# Editing an antibody Fv against phosphocarrier protein HPr

The starting design is an antibody Fv that sits across several strands and a loop of phosphocarrier protein HPr from Thermoproteota.

Target: MARKRTAVKLMNELGLSGRAASLFVETARKFKSHIIVQKDGEKADAKNLHKVLSLHAECGHTIVITAEGPDAEEAVSELVSLVKNRFGEMKKFRM

Starting design: VH: EVQLVQSGAEVKKPGESLKISCKGSGYDFDDFLYGWVRQMPGKGLEWMGIIYPNIGDARYSPSFQGQVTISADKSITTAYLQWSSLKASDTAMYYCARLDTGFGIMAYDLWGQGTLVTVSS VL: DIVMTQTPLSSPVTLGQPASISCRSSQSLLSNQGKSLLSWLQQRPGQPPRLLIYEASNRYSGVPDRFSGSGAGTDFTLKISRVEAEDVGVYYCMQNYKDPYTFGGGTKVEIK

The two are predicted to dock like this:
Amino acid sequence: MARKRTAVKLMNELGLSGRAASLFVETARKFKSHIIVQKDGEKADAKNLHKVLSLHAECGHTIVITAEGPDAEEAVSELVSLVKNRFGEMKKFRM
Amino acid sequence: EVQLVQSGAEVKKPGESLKISCKGSGYDFDDFLYGWVRQMPGKGLEWMGIIYPNIGDARYSPSFQGQVTISADKSITTAYLQWSSLKASDTAMYYCARLDTGFGIMAYDLWGQGTLVTVSS
Amino acid sequence: DIVMTQTPLSSPVTLGQPASISCRSSQSLLSNQGKSLLSWLQQRPGQPPRLLIYEASNRYSGVPDRFSGSGAGTDFTLKISRVEAEDVGVYYCMQNYKDPYTFGGGTKVEIK
């Protein structure tokens, strides 16, 4: 079973809250892999909006995304891309 | 063999720069985060900070913010601790350790052998 | 910052007798996964620290079963059921819950 893990820094104003959290969770749900998002000692199933919001991960915080399953590499890649693109918050005019 | 190997002991004078290294081998370096821990002579352990190798960003204990630089080079599976200007009070043993995350345990499960840094005039 | 307080500072024990070390945190270490993120480390004389216990009560691979951890939230205990000569050293608790990560002050275990 494939596993992929990487860290990424939240640089969008909302961090992992509001619309950004919803987009993150929606994106995670597209994949078969089990996906954990983590901030410090707090972990959340990336497919569970309530748990993701409970991380209280804010702009400037670093999160660790870990996926395990048949599409783990693609899942991590797409979620990291979403975070690096600031959930579209700064790049709306470029998309 | 899974290990962290640190650079050798250093004897320096106040005001000199220093960069010590911690090389990971026998495992996937990018799967872990890397912390540095100070132990002053006869004292306990102090967490200095941690680095996320894939983004190159470090987080520091408030006590060490602005005092040291933590960095990593993934291509040679190595983490670094660096001073621009050493002080006598920097005399200590310095350990690196890896932190497992995600589906792994939340603990420093592998430690380097330590690097003794002596700063004296 | 989470302050970690260890007692006692020194624990001289007779060979083959039990030892018990306490660690208390200034804040709960209980994660949203129901695990207390407290580690116990052993530092033998002249050696680097090594992991003994993670998540308060789980023995790390290769650690003898005479070492056990207990507690949750803010109060934790490391027990050595029968102290052996190789157990001499300093024991630290460490929280891995919230940055900055912090250590207890250490407890020296020695044979007497």

HC and LC mark the binder's heavy and light chains, each numbered sequentially; residues without a prefix are the target's. HC D31, HC D100 and HC D57 form salt bridges with R3, R5 and K9, respectively, while HC F103 lies against the strands. The light chain gathers around D40 through K43.

All structures and binding effects are computed, and none has been tested experimentally. Each design is made from the best one so far, the incumbent, and compared with it.

## HC F103M

Q: True or false: HC F103M would outperform the incumbent.

A: False; it is predicted to bind far worse. The phenylalanine in CDR-H3 rests against H34, I36, T66, A67 and E68. The methionine design cannot be placed reliably, but a flexible chain probably covers this patch less well than a flat ring.

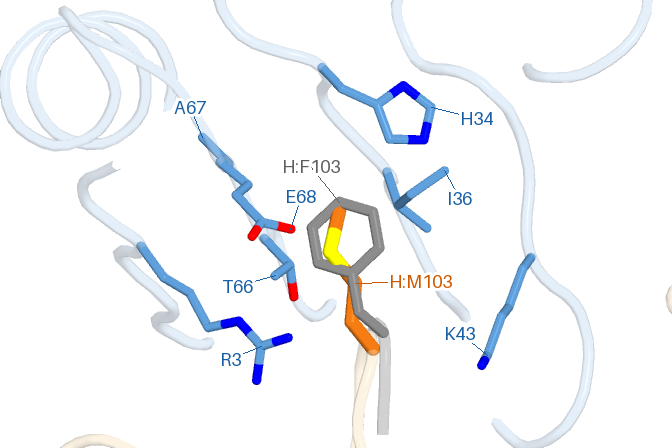
HC F103M near H34, I36, T66 and E68, with the old side chain gray, the new one orange and target residues blue. These views use one predicted model apiece and draw its polar contacts as dashes; only those that persist from model to model count as bonds in the text.

## LC S31D

Q: Is LC S31D worth synthesizing for tighter binding?

A: No, weaker binding is expected. The CDR-L1 serine only grazes G41 and E42. The new pose is uncertain, though aspartate's negative charge may repel E42.

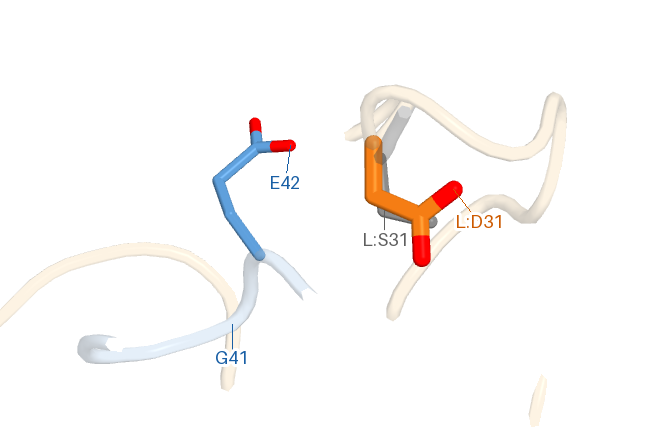
LC S31D beside G41 and E42.

## HC M106R

Q: Does HC M106R reduce the binder's hold?

A: Yes, the predicted hold is greatly reduced. This CDR-H3 methionine lies against K43. Arginine gives no dependable pose, perhaps because it brings a positive charge up to that lysine.

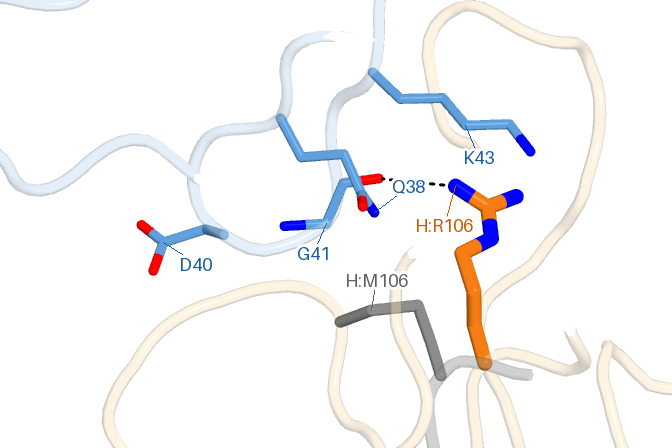
HC M106R with Q38, D40, G41 and K43.

## LC Y97N

Q: True or false: LC Y97N would beat the incumbent.

A: False; modeled binding falls sharply. The CDR-L3 tyrosine covers G41 and E42, hydrogen-bonds to E42, and bonds backbone to backbone with G41. Asparagine leaves the pose unresolved and may be too small and polar to replace that packing.

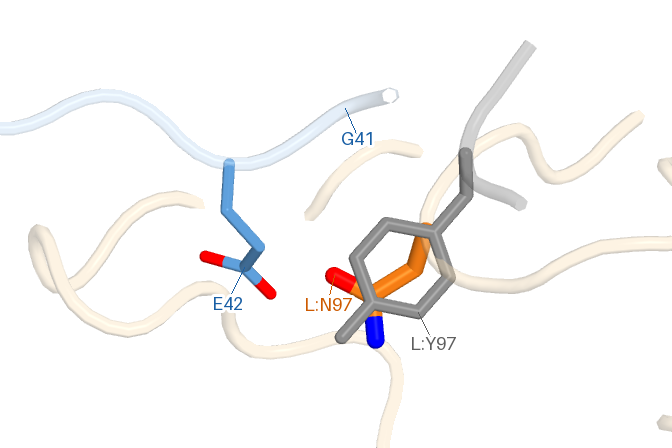
LC Y97N beside G41 and E42.

## LC L30F

Q: Is LC L30F worth making for higher affinity?

A: Probably not; predicted binding is about the same. Both residues merely brush E42 from CDR-L1. Elsewhere, HC N54 loses its hydrogen bond to the A7 backbone. The incumbent stays.

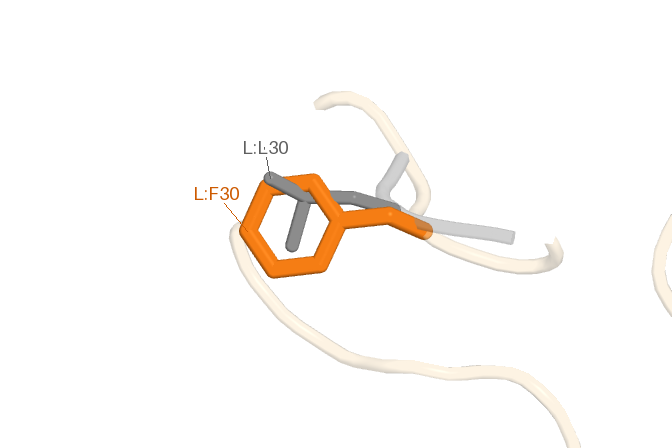
LC L30F, with no target residue close enough to draw.

## HC F103I

Q: Does HC F103I loosen the hold?

A: Yes, the computed hold is far weaker. The ring spanning H34, I36 and T66 through E68 is gone, and no trustworthy pose emerges. Taken with methionine, isoleucine suggests that hydrophobicity alone is insufficient here.

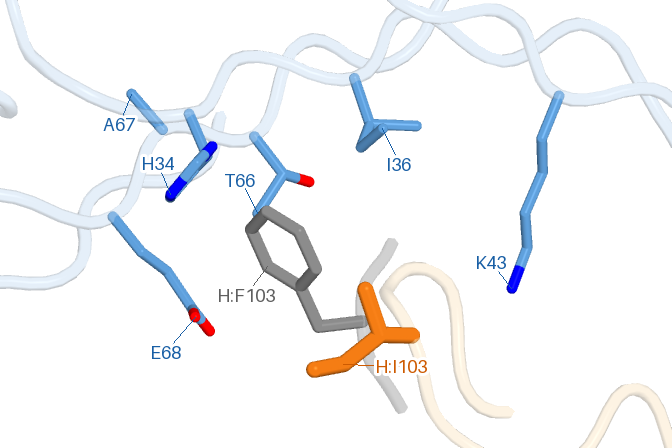
HC F103I among H34, I36, T66 and E68.

## HC T101L

Q: True or false: HC T101L would bind better than the incumbent.

A: False; it is expected to underperform. This CDR-H3 threonine hydrogen-bonds to R5 through both backbone and side chain. Leucine's placement is uncertain, but losing the hydroxyl is a plausible cost.

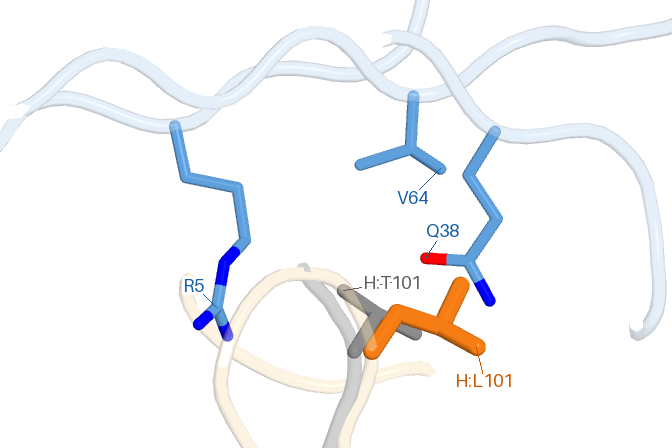
HC T101L with R5, Q38 and V64.

## HC M106H and LC Y97L

Q: Is HC M106H with LC Y97L worth synthesizing?

A: Likely yes; binding is predicted to improve, and this design becomes the incumbent. Histidine trades methionine's K43 contact for a hydrogen bond to Q38 and packing against G41. Leucine keeps the backbone bond to G41 and the packing against E42, but gives up tyrosine's other contacts.

Nearby, HC T101 meets Q38, and the backbones of HC G104 and LC N32 bond to K43 and K51, respectively. Hydrogen bonds from HC N54 to A7 and from the LC N32 side chain to E42 disappear. Neither edit can take the credit alone.

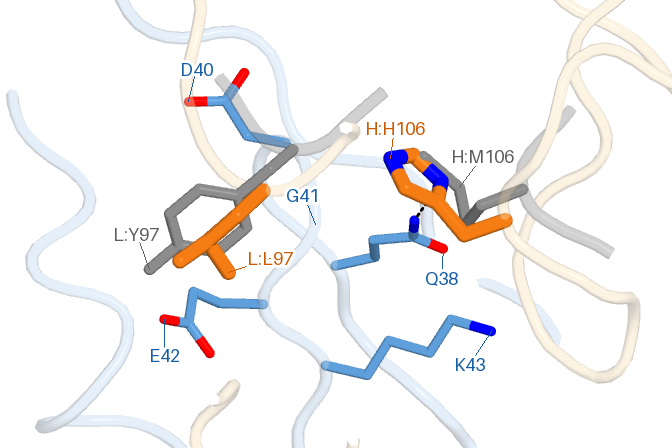
HC M106H and LC Y97L around Q38, G41, E42 and K43.

## HC R59L

Q: Does HC R59L weaken the grip on HPr?

A: Yes, the modeled grip is much weaker. The CDR-H2 arginine only skims G60 and H61, and the leucine design has no reliable pose. These contacts do not explain the loss.

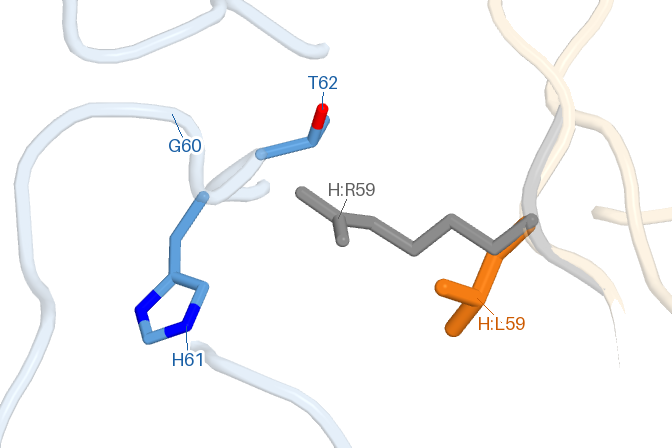
HC R59L laid onto the earlier design's pose, near G60, H61 and T62.

## LC N32I

Q: True or false: LC N32I would outperform the incumbent.

A: True, by a wide predicted margin, making it the new incumbent. The CDR-L1 asparagine hydrogen-bonds to S54 and the K43 backbone. Isoleucine gives up those bonds, keeps the backbone bonds to E42 and K51, and extends the packing from E42 to K43, A44 and S54. This site apparently rewards nonpolar coverage more than an amide's hydrogen bonds, which must compete with water.

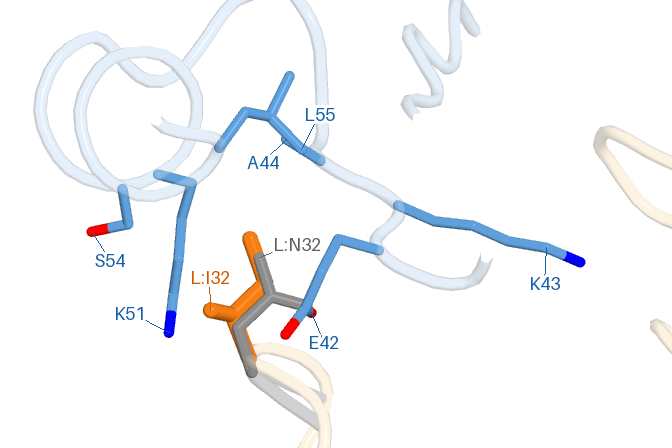
LC N32I among E42, K43, A44, K51 and S54.

## LC N96L

Q: Is LC N96L worth making for tighter binding?

A: No, it is expected to bind far worse. Either residue hardly reaches G41 from CDR-L3. Elsewhere, hydrogen bonds vanish between HC D57 and T62, HC T101 and R5, and HC G104 and K43, although HC T101 gains one to Q38. The effect seems indirect, perhaps through shifted loops.

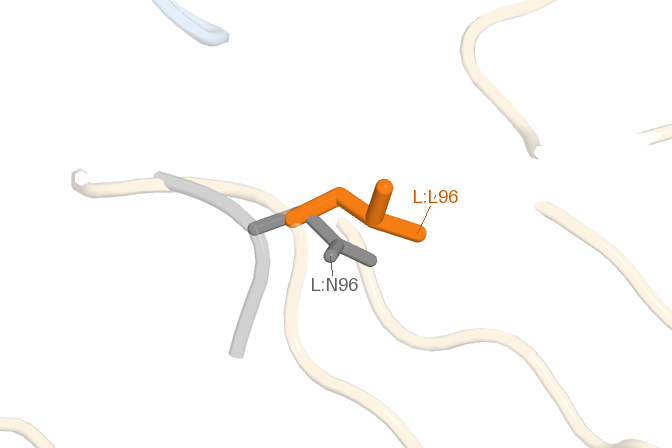
LC N96L, with no target residue near enough to show.

## HC T101V and HC G102D

Q: Do HC T101V and HC G102D together reduce the hold?

A: Yes, the predicted hold drops steeply. Threonine bonds to R5 and touches Q38, while the glycine backbone bonds to Q38 and K43. The new pose is unresolved. Valine lacks the hydroxyl and aspartate may crowd the loop, but their effects cannot be separated.

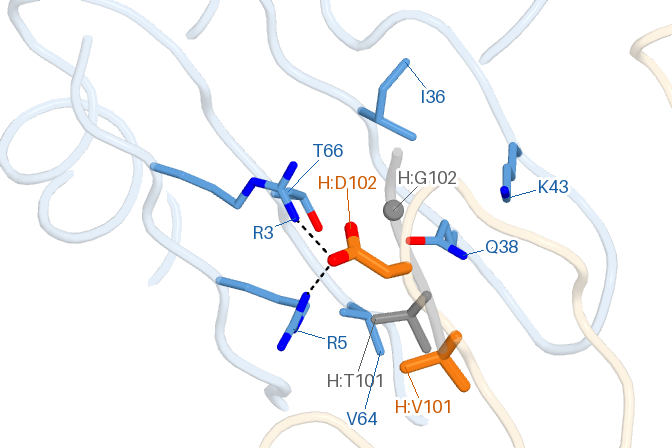
HC T101V and HC G102D with R5, Q38, K43 and V64.

## LC L37I

Q: True or false: LC L37I would beat the incumbent.

A: False; the two are predicted to roughly tie, so the incumbent stays. This CDR-L1 position largely lets go of G41 while LC L97 picks it up, possibly compensating.

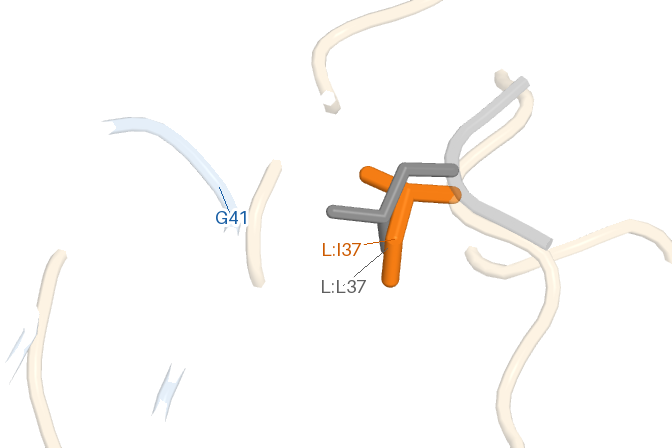
LC L37I beside G41.

## HC Y52Q and LC L30H

Q: Is HC Y52Q with LC L30H worth synthesizing?

A: No, computed binding is far worse. The CDR-H2 tyrosine lies across A7, T62 and V64, whereas the leucine scarcely meets E42. Losing the ring is the likelier cause, but neither edit is tested alone and the design cannot be placed with confidence.

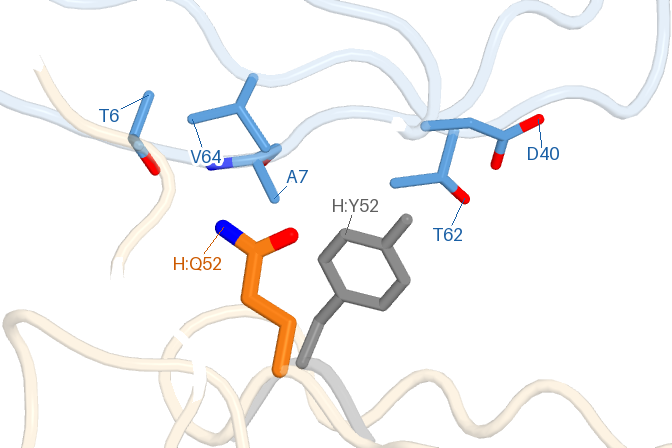
HC Y52Q laid onto the earlier design's pose, near A7, T62 and V64.

## LC D99T

Q: Does LC D99T loosen the hold?

A: No, the predicted hold becomes firmer, and this design takes over as incumbent. The CDR-L3 aspartate sits near D40, another negative charge. Threonine nestles against D40 and hydrogen-bonds to it through backbone and side chain, probably turning repulsion into attraction. HC D31 also gains a salt bridge with R5, and HC T101 gains contact with V64.

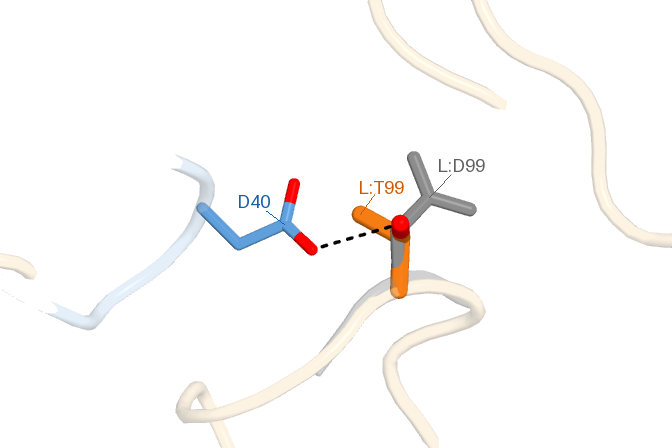
LC D99T beside D40.

## HC D31Q and HC R59T

Q: True or false: HC D31Q with HC R59T would outperform the incumbent.

A: False; it is predicted to underperform. Glutamine in CDR-H1 keeps the backbone bond to R5 but loses the salt bridge and packing. Threonine drops arginine's faint contacts with D40 and H61. HC I55 leaves V8, while HC N54 bonds to the A7 backbone and HC T101 meets Q38. The lost charge pair may matter, but so may losing HC R59, given the leucine result there.

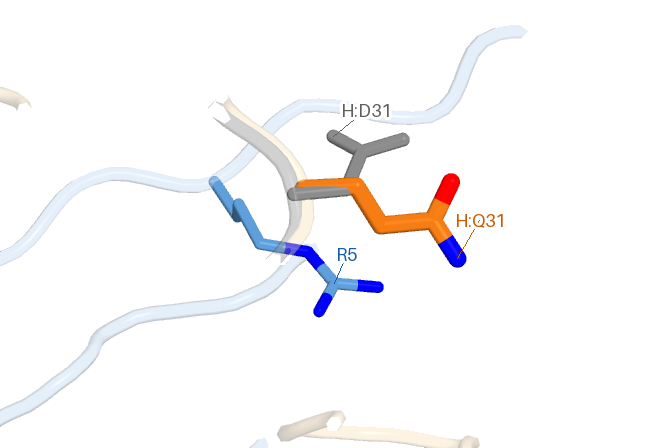
HC D31Q beside R5.

## The final design

The best design carries HC M106H, LC N32I, LC Y97L and LC D99T. It is predicted to bind far better than the start, with a confidently modeled interface.

Final design: VH: EVQLVQSGAEVKKPGESLKISCKGSGYDFDDFLYGWVRQMPGKGLEWMGIIYPNIGDARYSPSFQGQVTISADKSITTAYLQWSSLKASDTAMYYCARLDTGFGIHAYDLWGQGTLVTVSS VL: DIVMTQTPLSSPVTLGQPASISCRSSQSLLSIQGKSLLSWLQQRPGQPPRLLIYEASNRYSGVPDRFSGSGAGTDFTLKISRVEAEDVGVYYCMQNLKTPYTFGGGTKVEIK

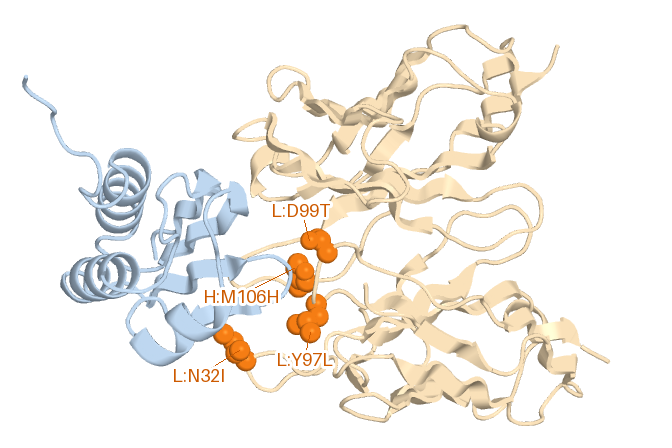
The final complex, with the target pale blue, the binder pale orange and side chains that differ from the start as orange spheres.

## What HPr wants from a binder

Along the strands, the predictions favor an aromatic ring at HC 103 and probably HC 52, threonine at HC 101, and acidic residues facing R5 and K9. Glycines at HC 102 and HC 104 supply backbone bonds to K43.

Around D40 through A44, they favor nonpolar isoleucine at LC 32, neutral hydrogen-bonding threonine at LC 99, and histidine at HC 106 paired with leucine at LC 97.

They disfavor negative charge beside D40 or E42, arginine beside K43, and small, polar asparagine at LC 97. They also favor keeping HC R59 and LC N96: a residue that hardly touches the target can still be costly to replace.